Side-chain variants of a minibinder against a Eubacteriales DGC domain protein

An isoleucine in a loop, flanked by two glycines, was the most distinctive residue of the site on the target, a DGC domain protein from Eubacteriales. The binder was a helical minibinder of 70 residues. All structures and outcomes described here reflect a computed view of the interface, not laboratory measurements.

Target sequence: MSKIKIIPCSGIGKAFGLMTREAVFQVTNKLNPKEAETACLAHIITGDAEGRDKVAGQRCITVDGCPKLCAAKSVEFEGGIVKQQFRVIDEMKNHKGVNPGTGTALSEDGWIIVDELAEKISAKVTELVEEGKNNA

Starting binder sequence: SQRAFVDSKIAELRAARRELKRVEADKSASKREKEHAWLKVHTFRNGLGMQFESVPLSSKLWNYAVREVN

Structure prediction before any mutation:
């Protein structure tokens, strides 16, 4: 069974971008290393066919750092099947007034939010894996 | 070199920005063509974090990359 592709919109120098990368790395490296993998969004959108092929026709979860939804839009544009969109701004709703830190150093509260987001992504990965078994 | 790697990615971003300007000024360009050009600029810029984190950039090069990308 192919792995679920978890694609962060990982802006450099921005706290929300760092949060997307860190949440996805927790999923791919710790929570679901056998079920999920990530790919570089810059490679996907502006690389060769190898980059596009990482998402084309694949079940994907996108994690956007800003409301522009660049990861979700780019994955769909390249033919990926977006099963779930997460936005860091939505996760901030449960933590109003929190300063998540910087694009190089998250605050303690920023890390708490990352951990919560990673758990939500992991739950969706598990759901999709179980869905694939039932639909086979 | 690490500087050459960073400069190569900044050059790709600058080329994408030039193309976006061209497409936005083209009154005959479709909404889809404009969306594609926009996505290339914004998605490429936002996606570079993973590429730059895969290389042990010095603080000086990291700060340079942040300035040039944003």
């Amino acid at each position: 069974m192919s792995k679920i592709k978890i694609i962060p919109c990982s802006g450099i120098g921005k706290a929300f971008g760092l949060m997307t990368r860190e949440a996805v790395f927790q999923v791919t490296n710790k929570l679901n290393p056998k079920e999920a993998e990530t790919a570089c969004l810059a490679h996907i959108i502006t690389g060769d066919a190898e980059g596009r092929d990482k998402v084309a026709g694949q079940r994907c979860i996108t994690v956007d750092g800003c409301p522009k939804l660049c990861a979700a839009k780019s994955v769909e544009f390249e033919g990926g099947i977006v099963k779930q969109q997460f936005r860091v701004i939505d996760e901030m709703k449960n933590h109003k007034g929190v300063n998540p830190g910087t694009g190089t150093a998250l605050s303690e509260d920023g890390w708490i939010i990352v951990d919560e987001l990673a758990e939500k992504i992991s739950a969706k990965v598990t759901e999709l894996v179980e869905e694939g078994k039932n639909n086979a | 070199s690490q500087r050459a790697f960073v400069d190569s990615k900044i050059a790709e971003l600058r080329a994408a920005r030039r193309e976006l300007k061209r497409v936005e000024a083209d009154k005959s360009a479709s909404k889809r063509e404009k969306e594609h050009a926009w996505l290339k600029v914004h998605t490429f810029r936002n996606g570079l974090g993973m590429q730059f984190e895969s290389v042990p950039l010095s603080s000086k090069l990291w700060n340079y990359a942040v300035r040039e990308v944003n």

In the starting model, that isoleucine, target I12, was surrounded by binder F52, W62, V66 and V69. The binder's second helix ran across the site, from target F77 past I45, T46 and A42 to the loop residues S10 and G11, with which it formed backbone hydrogen bonds. Every edit was made to the binder, and each variant was built on and compared with the running best, initially the starting design.

Variant 1. The predicted effect of T43H was to reduce target engagement relative to the running best. Binder T43, in helix 2, had rested against target L41, I45 and S74 and hydrogen-bonded to S74. With histidine, the binder could not be placed reliably, suggesting that the ring was too large for this space. The edit was not kept.

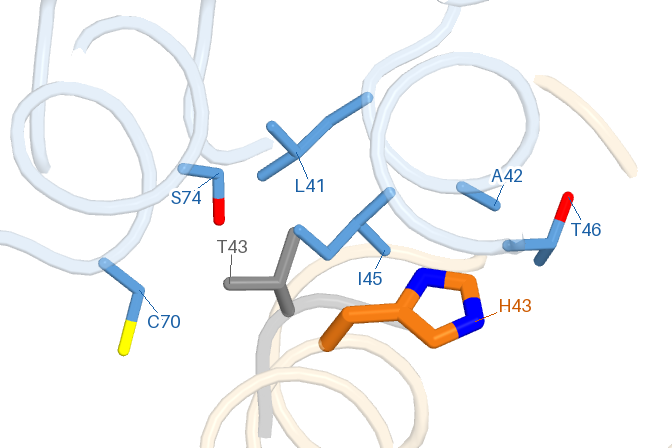
T43H is shown near target L41, I45 and S74, with the old side chain gray, the new one orange and target residues blue. Only one of the repeated predictions is pictured each time, with dashes for its possible hydrogen bonds; the text goes by what most predictions agree on, which may be fewer bonds.

Variant 2. Swapped into the running best, F52W left predicted binding about the same. Both rings, at the end of helix 2, lay against target I12, and the larger one found no additional partner. Elsewhere, binder L39 gained contact with target S74, while binder T43 lost its hydrogen bond to that serine. Phenylalanine was retained.

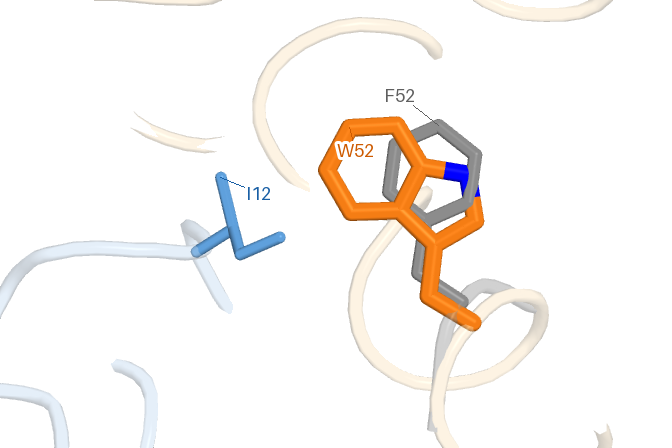
F52W is shown beside target I12.

Variant 3. With L39Y, the binder was predicted to hold the target about as tightly as the running best. Binder L39, in helix 2, had contacted target I45, K73 and F77. Tyrosine gave up I45, reached K68 and C70, and hydrogen-bonded to the K68 backbone; binder H36 also gained a hydrogen bond to target E78. The gains may only have offset the loss of leucine's fit, and the edit was not carried forward.

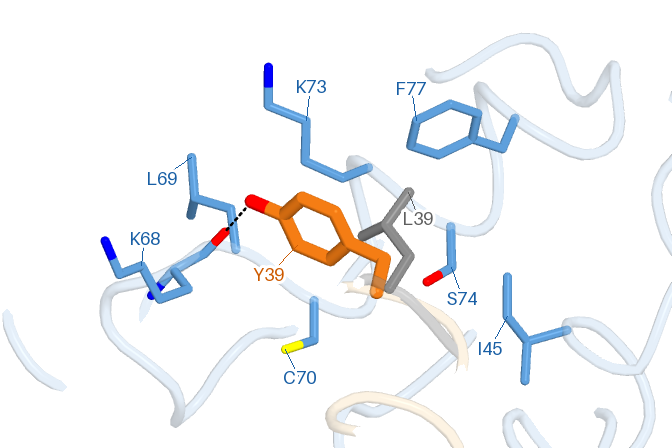
L39Y is shown with target I45, K68, C70, K73 and F77.

Variant 4. The modelled effect of L39F was weaker engagement than in the running best. Where leucine had met target I45, K73 and F77, phenylalanine yielded no dependable arrangement of the complex. A rigid ring may have been awkward here without the hydrogen bond available to tyrosine. Leucine stayed.

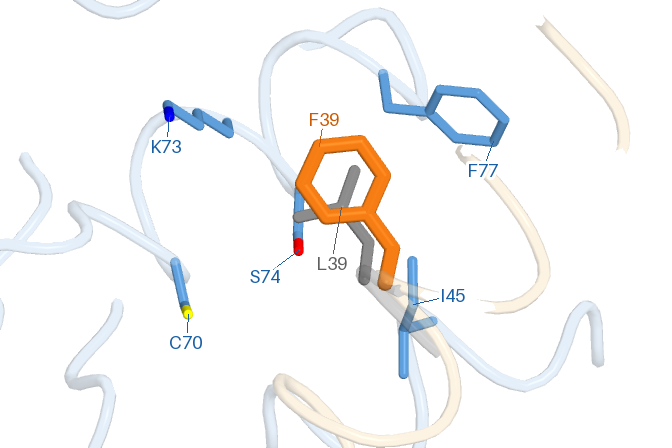
L39F is shown with target I45, K73 and F77.

Variant 5. Introduced into the running best, A16F boosted predicted binding. Alanine, in helix 1, had made no steady contact with the target, whereas phenylalanine just reached target T46; binder L39 meanwhile lost contact with target K73. So light a touch hardly explained the gain, although the ring may have filled space at the edge of the interface. This variant became the running best.

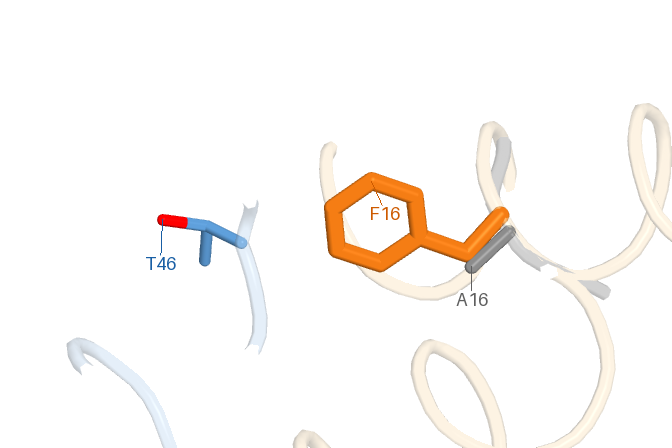
A16F is shown beside target T46.

Variant 6. With V66M/N70F, the binder was expected to hold the target far more loosely. Binder V66, in helix 3, had covered target I12 and G13, and the terminal N70 had grazed I12. The variant could not be positioned with confidence. Larger side chains may have crowded the target loop, but neither edit could be blamed individually, and both were dropped.

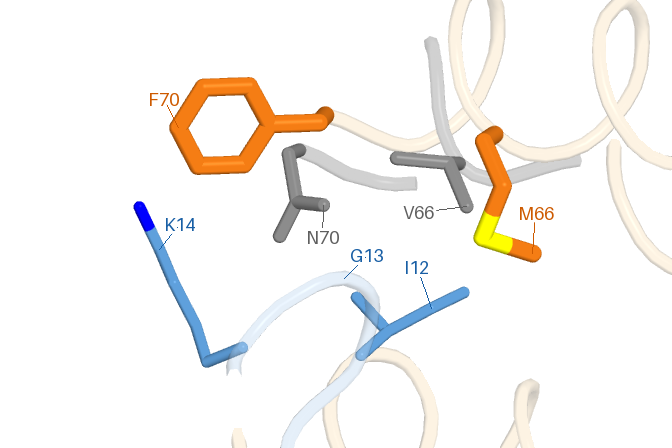
V66M/N70F is shown with target I12, G13 and K14.

Variant 7. The computed effect of T43G was a large improvement in engagement over the running best. Glycine gave up threonine's hydrogen bond to target S74 and only brushed L41, A42, I45 and S74. Nearby, however, binder L39 gained contact with target K73 and S74, and binder K40 with target T46, although binder H36 lost a hydrogen bond to the target I45 backbone. Removing the side chain probably let helix 2 settle closer, consistent with the poor result for histidine. T43G was carried forward alongside A16F.

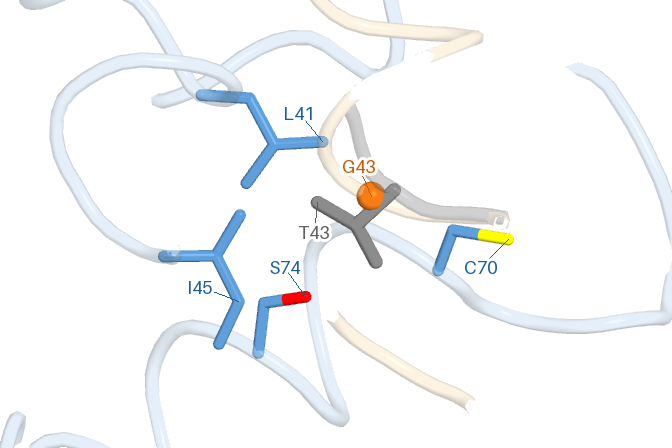
T43G is shown with target L41, I45, C70 and S74.

Variant 8. Placed in the running best, H36L/L39T impaired predicted binding. Leucine at position 36 of helix 2 met target F77 as histidine had, while threonine at 39 kept K73, S74 and F77 but lost I45. Binder E35 and K40 also lost contact with target F77 and T46, respectively. The shorter, more polar threonine was a plausible cause, though the edits were not separated. Neither was kept.

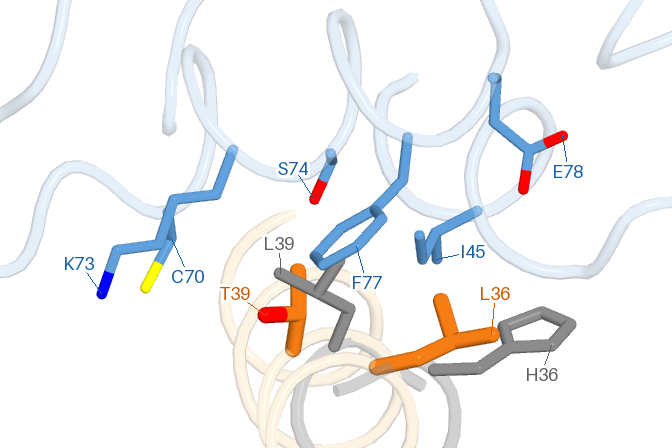
H36L/L39T is shown with target I45, K73, S74 and F77.

Variant 9. Carrying G47A, the binder was predicted to bind far more loosely. Binder G47, in helix 2, had lain lightly against target S10, C40, L41 and A42. Alanine pressed on L41 and A42, while binder M50 lost target C40 and binder N70 lost its hydrogen bond to the target I12 backbone. Even a methyl group apparently shifted the helix enough to disturb distant contacts. Glycine was retained.

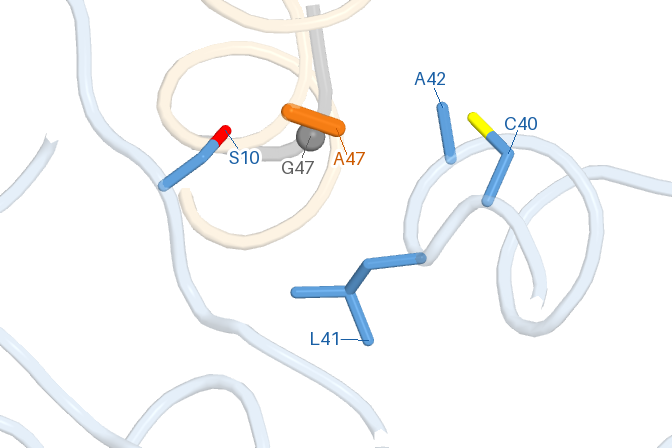
G47A is shown with target S10, C40, L41 and A42.

Variant 10. The predicted effect of L39E was a large reduction in engagement. Glutamate formed a salt bridge with target K73 and still met F77, but lost leucine's contacts with I45 and S74. The ion pair probably could not repay the cost of placing a charge against a largely nonpolar patch. The running best was unchanged.

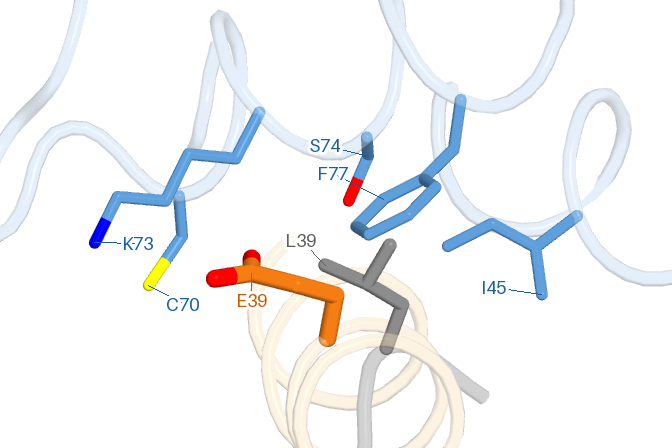
L39E is shown with target I45, K73, S74 and F77.

Variant 11. Swapped into the running best, L39Q severely impaired modelled binding. Glutamine touched target K73 and hydrogen-bonded to S74, but left both I45 and F77. Because it is neutral, the result suggested that lost hydrophobic contact was costly here even without a charge. Leucine again stayed.

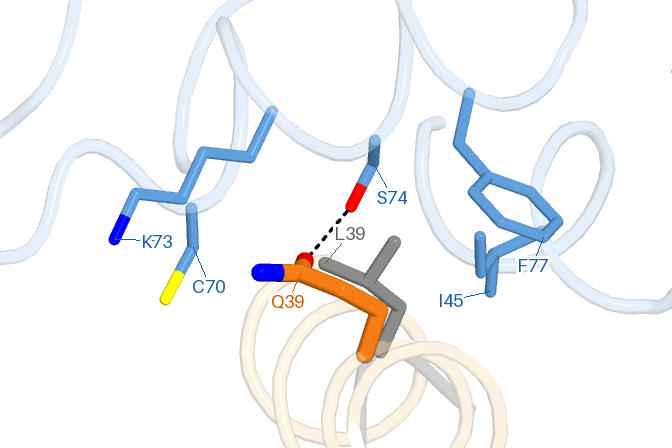
L39Q is shown with target I45, K73, S74 and F77.

Variant 12. With N46R/S58G, the binder was predicted to bind more tightly. In helix 2, arginine preserved the backbone-to-backbone hydrogen bonds with target S10 and G11 and the contact with C9, and it now lay against C70 instead of G11. In the following binder loop, G58 grazed target T104, and its neighbour L57 gained target L18 and T104, perhaps because glycine let the loop bend differently. Binder E53 lost its salt bridge to target R21, and binder W62 left T104. The benefit could not be assigned to either edit alone, and both entered the running best.

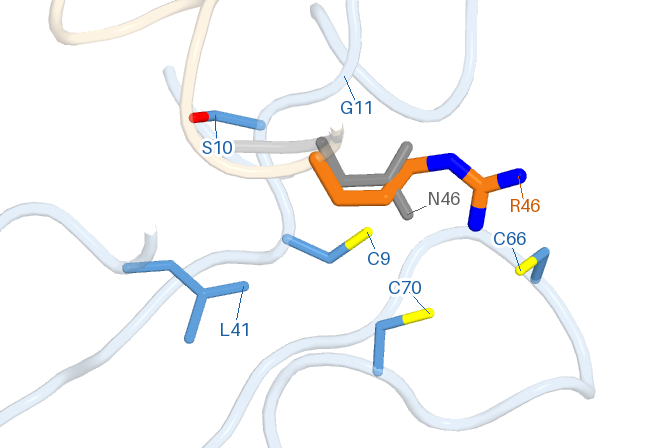
N46R is shown with target C9, S10, G11 and C70.

Variant 13. The computed effect of L39I/N70H was much weaker engagement. Isoleucine kept target S74 and F77 but lost I45 and K73. At the binder's terminus, histidine preserved the hydrogen bond to the target I12 backbone and added contact with K14. Isoleucine's branching near the backbone may have fitted less well than leucine's shape, but a cost from histidine could not be excluded. Both edits were discarded.

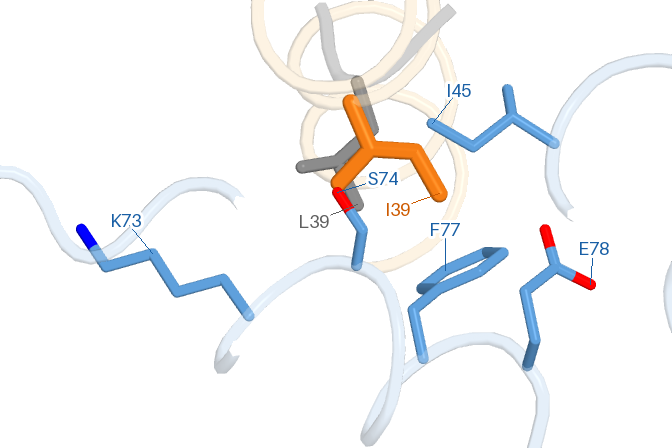
L39I is shown with target I45, K73, S74 and F77.

Variant 14. Introduced into the running best, L48G greatly impaired predicted binding. Leucine and glycine at this helix 2 position both merely skimmed target S10 and I12, so direct contacts did not explain the result. Binder L57 lost target L18, and leucine may have supported the binder's own fold, which a flexible glycine would loosen. The edit was not kept.

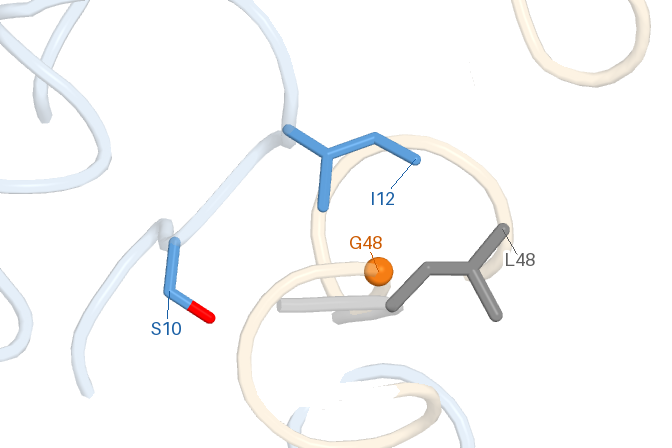
L48G is shown with target S10 and I12.

Variant 15. Bearing G47L/W62L, the binder was expected to bind far more weakly. Binder G47 had sat close to target S10, C40, L41 and A42, and W62, in helix 3, had leaned on target I12. No reliable placement emerged for the variant. Crowding at position 47 was likely, given the result with alanine, though losing the tryptophan may also have mattered. Neither edit was retained.

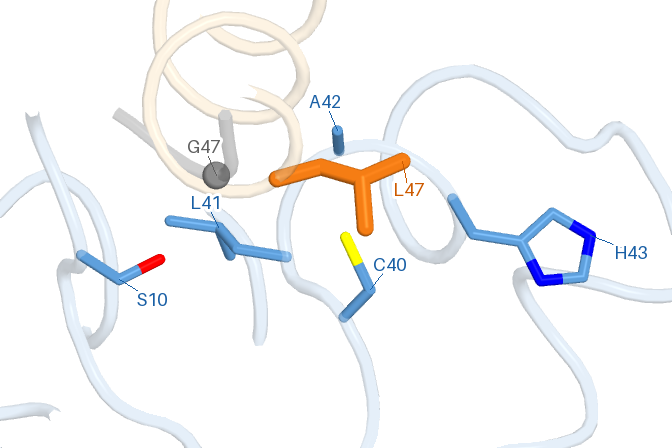
G47L is shown near target S10, C40, L41 and A42, with the variant laid onto the earlier design's pose.

Variant 16. The modelled effect of H42F was reduced engagement relative to the running best. Histidine and phenylalanine, in helix 2, each made only glancing contact with target C70. The edit removed a polar ring without adding appreciable hydrophobic contact, but the contacts offered no clear cause for the decline. Histidine stayed.

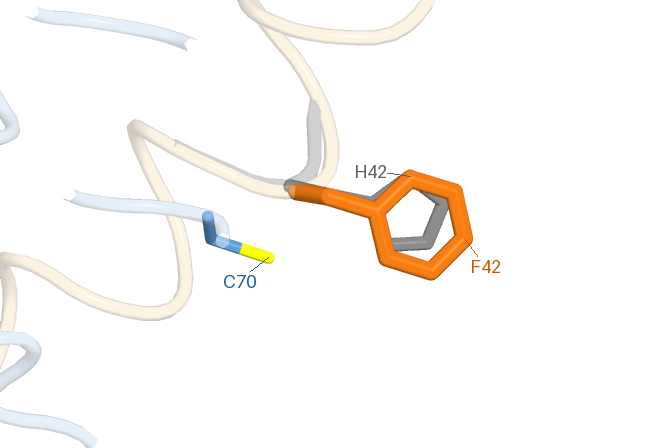
H42F is shown beside target C70.

Variant 17. Placed in the running best, F44T sharply weakened predicted binding. The phenylalanine, in helix 2, had covered target A42 and T46, whereas threonine scarcely reached A42, I45 and T46. Binder L57 also lost target L18. A small polar side chain presumably could not bury this surface as the ring had, and the edit was dropped.

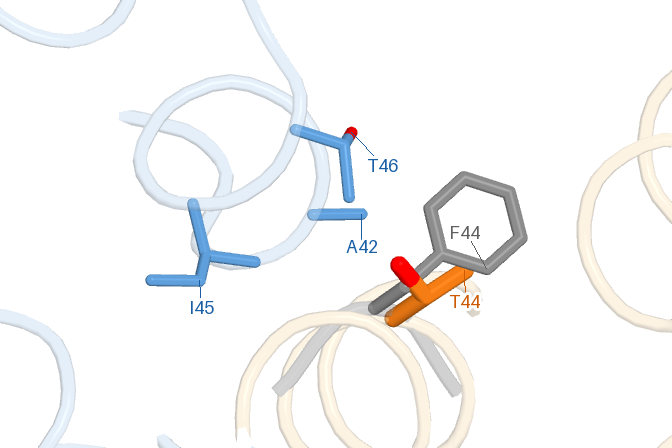
F44T is shown with target A42, I45 and T46.

Variant 18. With R32I, the binder was predicted to bind much like the running best. Arginine, in helix 2, had rested on target F77 and hydrogen-bonded to its backbone. Isoleucine kept only the nonpolar contact, suggesting that the hydrogen bond contributed little at this end of the site. Arginine was retained.

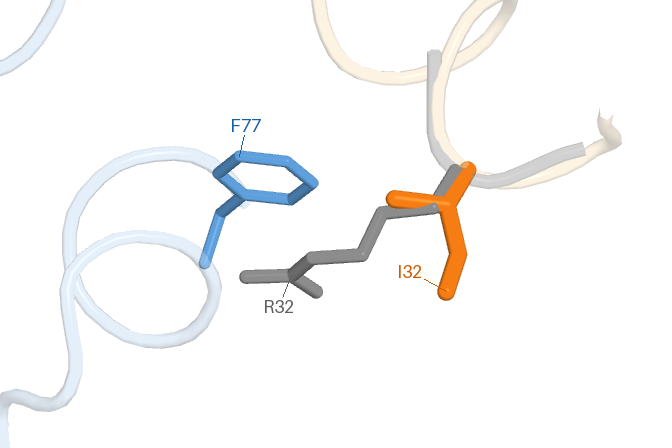
R32I is shown beside target F77.

The best design overall was variant 12, which carried A16F/T43G/N46R/S58G. It ranked far above the starting design in predicted binding, and its interface was modelled with confidence.

Final binder sequence: SQRAFVDSKIAELRAFRRELKRVEADKSASKREKEHAWLKVHGFRRGLGMQFESVPLGSKLWNYAVREVN

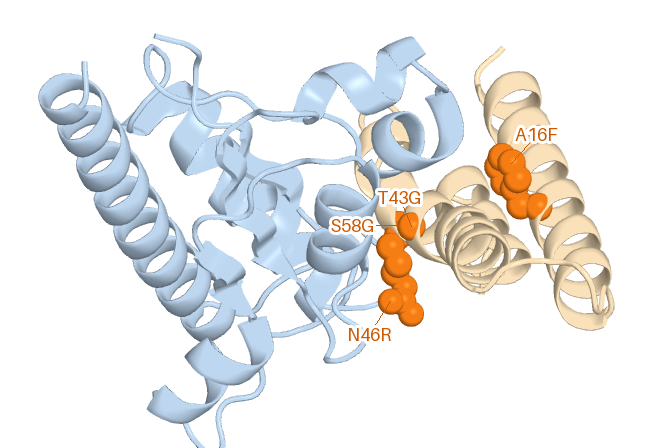
The whole final complex is shown with the target pale blue, the binder pale orange and the side chains that differ from the start as orange spheres.

Taken together, the predictions favored a helix lying very close to target L41 and A42, with glycine at binder positions 43 and 47 and backbone hydrogen bonds from positions 46 and 49 to the loop containing target S10 and G11. Around this close approach they favored well-fitted hydrophobic side chains: leucine at 39 against target I45, K73, S74 and F77, phenylalanine at 44 over A42 and T46, and phenylalanine at 16 beside T46. Binder M50 lay among target P8, R21 and F25, while binder F52, W62, V66 and V69 enclosed target I12. Arginine at 46 and glycine at 58 were favored as a pair, and binder L48 and H42 were preferred to their replacements despite little direct contact. Tryptophan at 52, isoleucine at 32 and tyrosine at 39 were tolerated without gain.

The predictions disfavored added bulk at binder positions 43 and 47, a small polar residue at 44, and the joint enlargement of 66 and 70. At position 39 they disfavored phenylalanine, and more strongly glutamate and glutamine, whose new salt bridge or hydrogen bond came at the expense of hydrophobic contact.